# Mutating a helical minibinder against YtxJ

The starting design is an 89-residue helical minibinder with no reliable predicted position on its target, the bacillithiol system redox-active protein YtxJ from Bacteroidota. All structures and binding outcomes here are computed, not measured in an assay.

Target sequence: MWSYTTDVDISSINSEAKPVVIIKHSNRCSISSVALNRLLESQAELDQSAHVILIDVVANRSNSLLLASHLGVDHESPQVIVLKNNEVVYVASHMGIKPSIILSYL

Starting binder: GSSDSDEEVEEALLDLEEDLYEEFKKATPETFERKYEDAEEFAEEFLELIAAKGEASAERTAEIARRIRNTLYRLQRYYIEEYLEKREQ

Each design mutates the parent sequence, meaning the best binder so far.

## Design 1: A12H, E45D

A12H with E45D leaves predicted binding about where it was. Binder helix 1 gains a histidine and an acid on helix 2 becomes shorter, but neither version docks reliably, so there are no contacts to compare. The parent sequence stays.

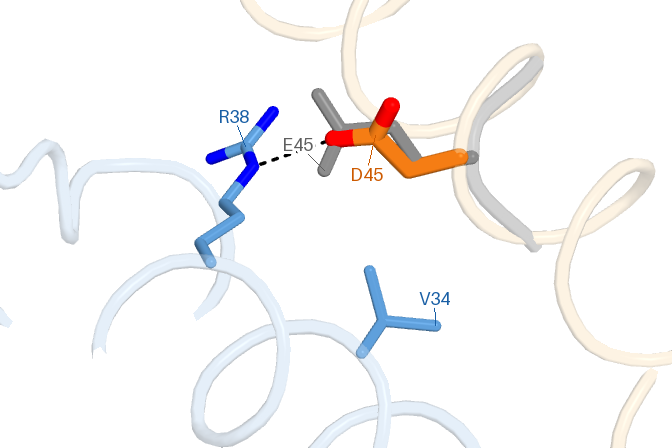
E45D near target V34 and R38, with the old side chain in gray, the new one in orange and target residues in blue. Here and below, any dashes link polar atoms that lie close in one sampled model; the text counts only contacts that most of the models share.

## Design 2: L16W, R34Q

With L16W and R34Q, modelled target engagement is comparable to that of the parent sequence. A large aromatic on helix 1 and the loss of a positive charge on helix 2 still leave the binder without a settled position. Neither mutation is kept.

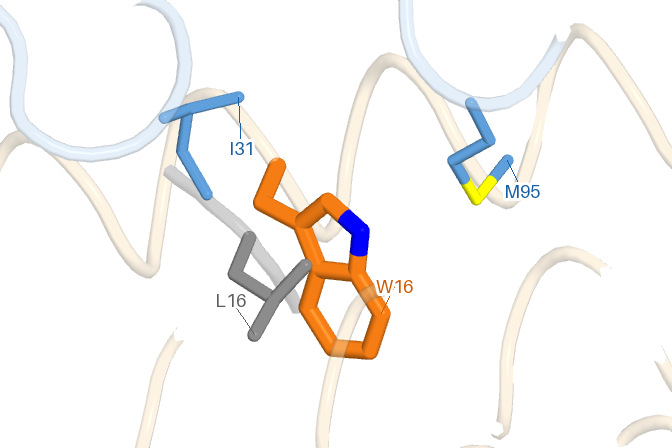
L16W with target I31 and M95.

## Design 3: D15G, D19P, F46L

The D15G, D19P, F46L variant is predicted to perform worse than the parent sequence. Neither docks convincingly, so contacts cannot explain the drop. Glycine and proline may destabilize helix 1, though the loss of a ring on helix 2 could also matter. All three are dropped.

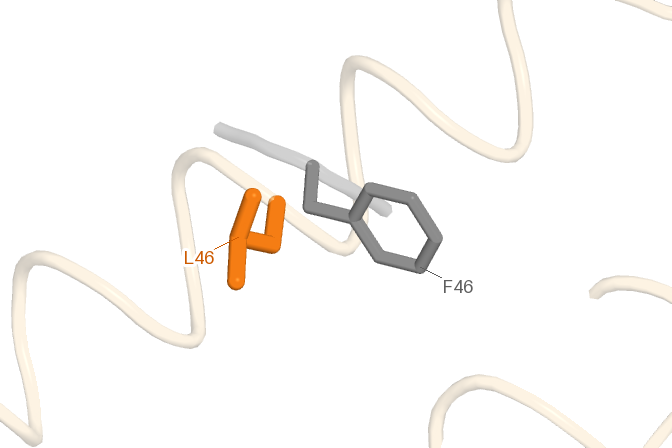
F46L, with the old binder laid onto the new pose and no target residue near enough to draw.

## Design 4: F42Y, E81A

F42Y with E81A moves predicted binding sharply upward. The binder now has a defined pose, with Y42 on helix 2 lying against target V34, R38, H94 and M95. Binder A81, on helix 3, makes no lasting contact with the target.

Tyrosine keeps a ring for nonpolar neighbours and adds a hydroxyl that can hydrogen bond, which plausibly suits this mixed surface. Its location makes it the likelier contributor, but neither mutation is tested alone. Both enter the parent sequence.

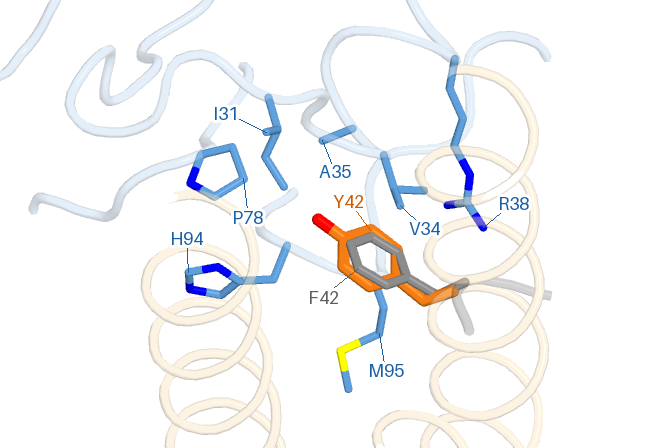
F42Y among target I31, V34, A35, R38, P78, H94 and M95.

## Design 5: A12L, D38F

With A12L and D38F, modelled engagement is greatly reduced. In the parent sequence, binder A12 grazes target C29, and binder D38 forms a salt bridge with target K98. The variant has no dependable pose. Phenylalanine cannot replace the charge pair, and leucine may crowd the helix 1 edge. Both are discarded.

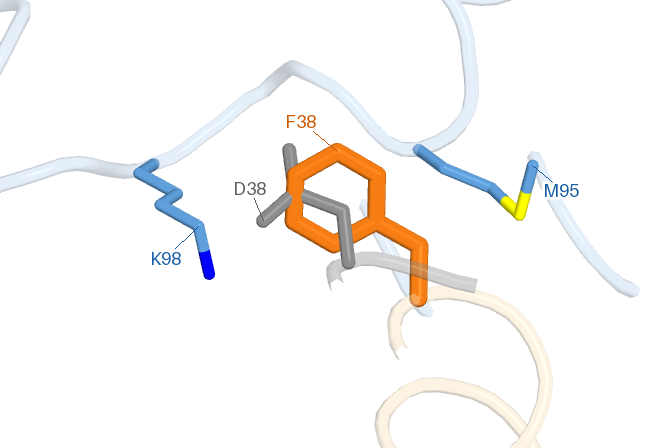
D38F with target M95 and K98.

## Design 6: A12M, L49M, I50L

The A12M, L49M, I50L variant is predicted to perform far worse than the parent sequence. Binder M12 makes a backbone hydrogen bond to target S30, position 49 trades target S32 for S33 and V34 while retaining N37, and position 50 stays out of steady contact.

The pose shifts: binder L16 reaches target S30, and binder D19 leaves target H94 for I31. These mixed gains and losses do not clearly explain so large a drop. No mutation is kept.

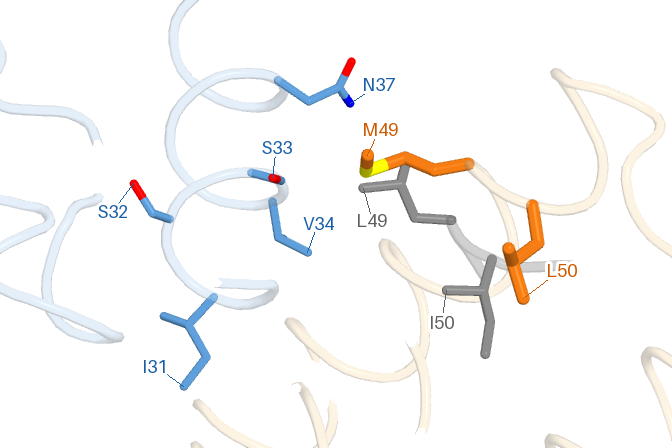
L49M and I50L with target I31, S32, S33, V34 and N37.

## Design 7: L16F

L16F moves predicted binding downward. Binder L16, on helix 1, has no steady partner, whereas F16 rests against target S30 and I31. The binder shifts, however, and its D19 gives up packing and a hydrogen bond with target H94 to engage I31 instead. That rearrangement may cost more than the ring gains. The parent sequence retains leucine.

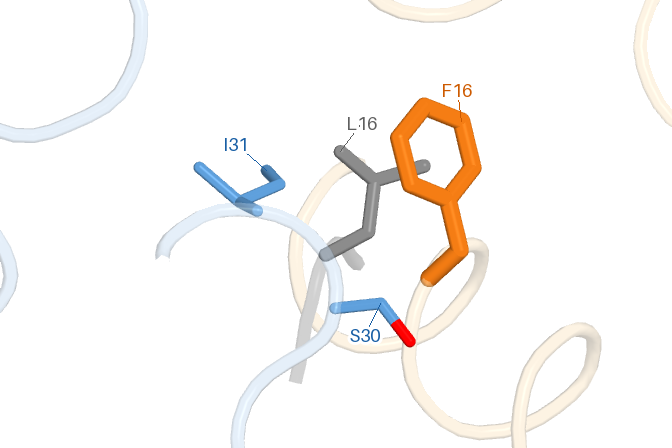
L16F with target S30 and I31.

## Design 8: E8F

With E8F, computed engagement is comparable to that of the parent sequence. Binder E8, on helix 1, only brushes target C29 and I31, and F8 finds no consistent contact. The position appears too peripheral for a ring to help, and the mutation is not kept.

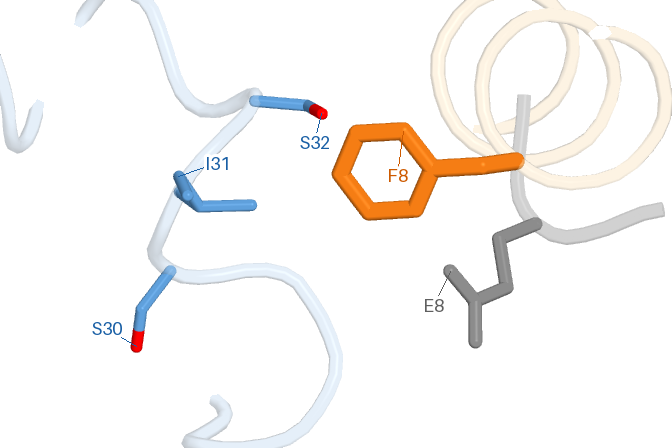
E8F with target S30, I31 and S32.

## Design 9: D15N, D19G, E45A

The D15N, D19G, E45A variant is predicted to perform better than the parent sequence. Binder position 15 exchanges a salt bridge with target R28 for packing against S30 and a hydrogen bond to its backbone. Binder G19 loses the aspartate's hold on target H94 and just grazes I31. Binder A45 leans on target R38, where glutamate made a salt bridge and also touched V34.

In the shifted pose, binder A12 and L16 meet target S30. Binder E23 moves away from the like charge of target E76 and hydrogen bonds to H94. Binder K26 loses its salt bridge with target E76, and binder Y42 its packing against target H94.

Removing three acids may let the helices sit more comfortably against this largely uncharged patch, though no single mutation can take the credit. All three are carried forward.

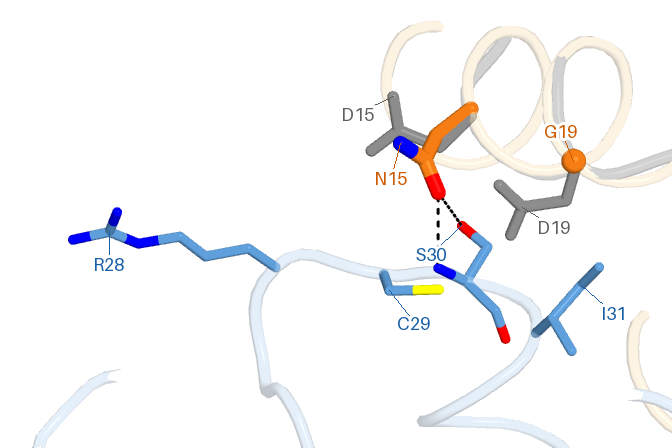
D15N and D19G with target R28, C29, S30 and I31, the old binder laid onto the new pose.

## Design 10: A39V

A39V moves predicted binding sharply downward. Binder A39, on helix 2, sits against target M95, and with valine the binder has no reliable placement. Since this is the only change, the likely reading is that a methyl fits here and a branched side chain does not. Alanine stays.

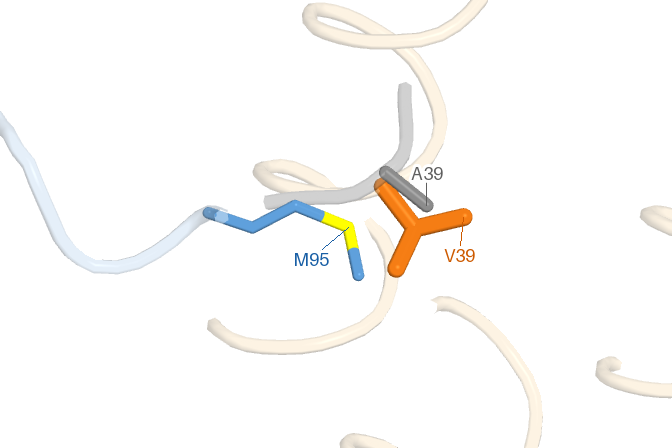
A39V with target M95.

## Design 11: L16V, F46S

With L16V and F46S, modelled engagement is greatly reduced. In the parent sequence, binder L16 touches target S30 and binder F46 covers target V34. The variant no longer docks reliably. Both mutations remove nonpolar surface and favor a helix less, so either could be responsible. Neither is kept.

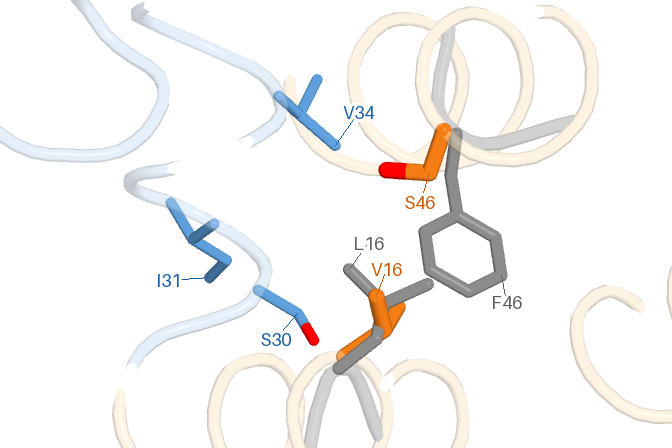
F46S and L16V with target S30, I31 and V34, the variant laid onto the parent's pose.

## Design 12: K35V, A39F, Y42K

The K35V, A39F, Y42K variant is predicted to perform far worse than the parent sequence, and its placement becomes uncertain. In the parent, binder K35 skims target M95 and binder A39 presses against it. Binder Y42 nestles among target I31, V34, A35, R38 and M95, and hydrogen bonds to the backbone of H94 and I97.

Lysine at 42 removes the ring and would bring a positive charge near target R38. Phenylalanine at 39 probably overfills a space that already seems too small for valine. All three are dropped.

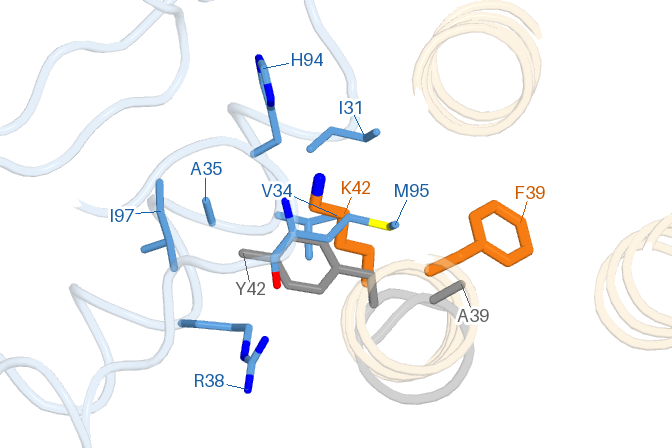
Y42K and A39F with target I31, V34, A35, R38, H94, M95 and I97, the variant laid onto the parent's pose.

## Design 13: N15S, K35L, F46I

N15S, K35L and F46I together move predicted binding steeply downward. No settled pose remains to support the parent's contacts from these positions to target S30, M95 and V34, respectively. Serine may be too short for the asparagine's hydrogen bond, and isoleucine may cover V34 less well than a ring. The parent sequence is unchanged.

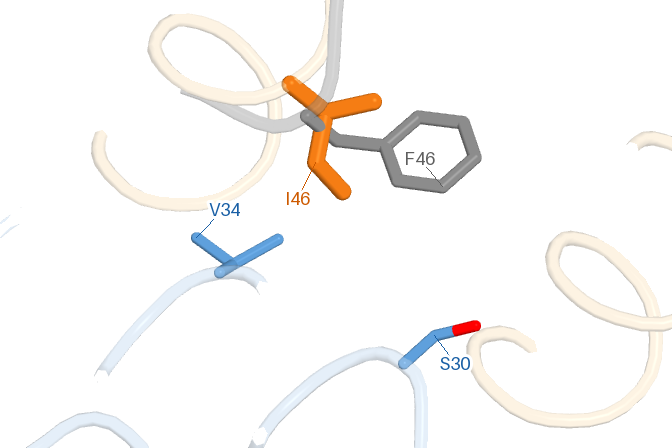
F46I with target S30 and V34, the variant laid onto the parent's pose.

## Design 14: L20K, K35F, E41F

With L20K, K35F and E41F, computed engagement is greatly reduced and the pose is no longer dependable. In the parent sequence, binder E41 forms salt bridges with target R38 and K98, which phenylalanine cannot make. Binder L20 lightly touches target I31 and M95, a nonpolar setting likely to disfavor lysine. The effect of a ring at 35, also beside target M95, cannot be separated out. None is kept.

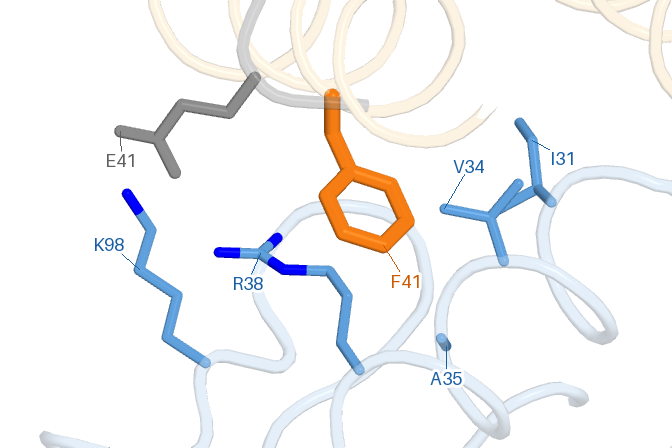
E41F with target I31, V34, A35, R38 and K98, the variant laid onto the parent's pose.

## Design 15: L16F

The L16F variant is predicted to perform better than the parent sequence. Binder L16 contacts only target S30, while F16 also reaches I31. The mutation is carried forward.

The same mutation lowers predicted binding in design 7, where the pose shifts and binder D19 leaves target H94. Position 19 is now glycine and helix 1 already sits against target S30, so the ring can plausibly add packing without a rearrangement.

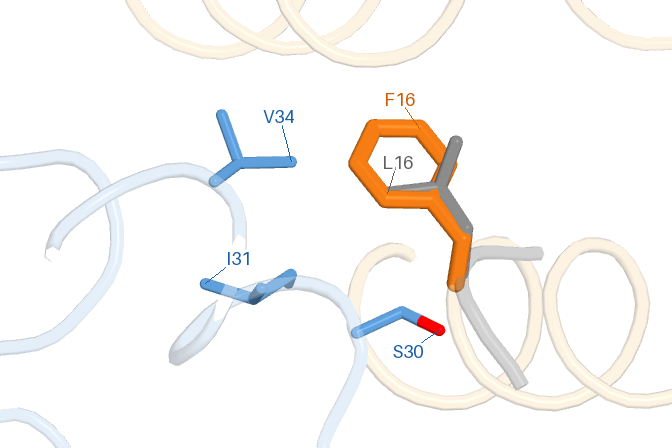
L16F with target S30, I31 and V34.

## Design 16: D38L, L49T

D38L with L49T moves predicted binding sharply downward. Binder L38 still touches target M95 but cannot form the salt bridge with K98. Binder T49 hydrogen bonds to target N37, replacing leucine's packing against S33 and N37.

Elsewhere, binder N15 gains a hydrogen bond to target S30, binder F16 reaches target V34, and binder L20 loses target M95. The lost charge pair and packing apparently outweigh these gains. Neither mutation is kept.

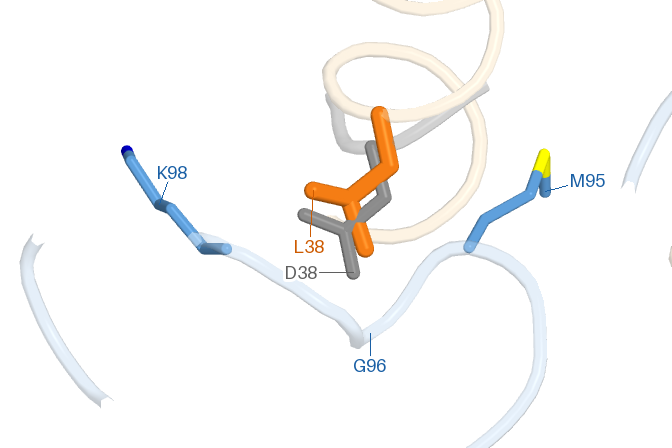
D38L with target M95, G96 and K98.

## The resulting binder

Design 15 is the best overall, with a confidently modelled interface and far better predicted binding than the start. It carries D15N, L16F, D19G, F42Y, E45A and E81A.

Final sequence: GSSDSDEEVEEALLNFEEGLYEEFKKATPETFERKYEDAEEYAEAFLELIAAKGEASAERTAEIARRIRNTLYRLQRYYIAEYLEKREQ

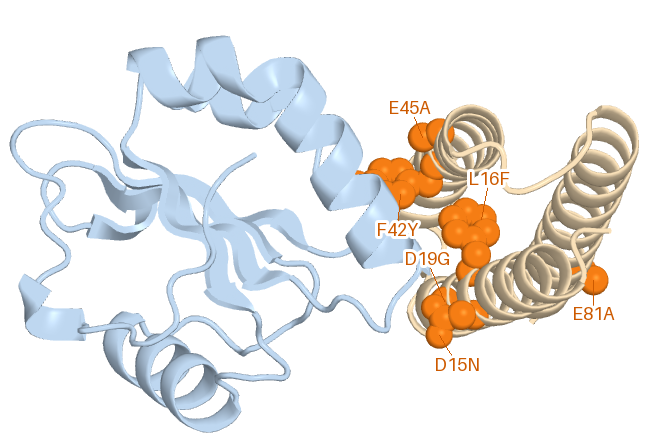
The whole final complex, with the target in pale blue, the binder in pale orange and side chains that differ from the start as orange spheres.

## What YtxJ wants from a binder

On binder helix 2, the predictions favor tyrosine at 42, bridging the target helix around V34 and the loop around M95. They favor a small alanine at 39 against target M95, phenylalanine at 46 over target V34, and leucine at 49 against target S33 and N37. Acids at binder 38 and 41 pair with target K98, and the one at 41 also with R38.

On helix 1, they favor A12 and a neutral hydrogen-bonding N15 beside target S30, with binder L20 and E23 meeting target M95 and H94. Phenylalanine at 16 helps once the acids at 15, 19 and 45 have given way to asparagine, glycine and alanine.

The clearest thing to avoid is extra bulk at binder 39. The predictions also disfavor removing the rings at 42 and 46, making 38 or 41 hydrophobic, or enlarging 12 in a docked binder, though these warnings rest on combined mutations.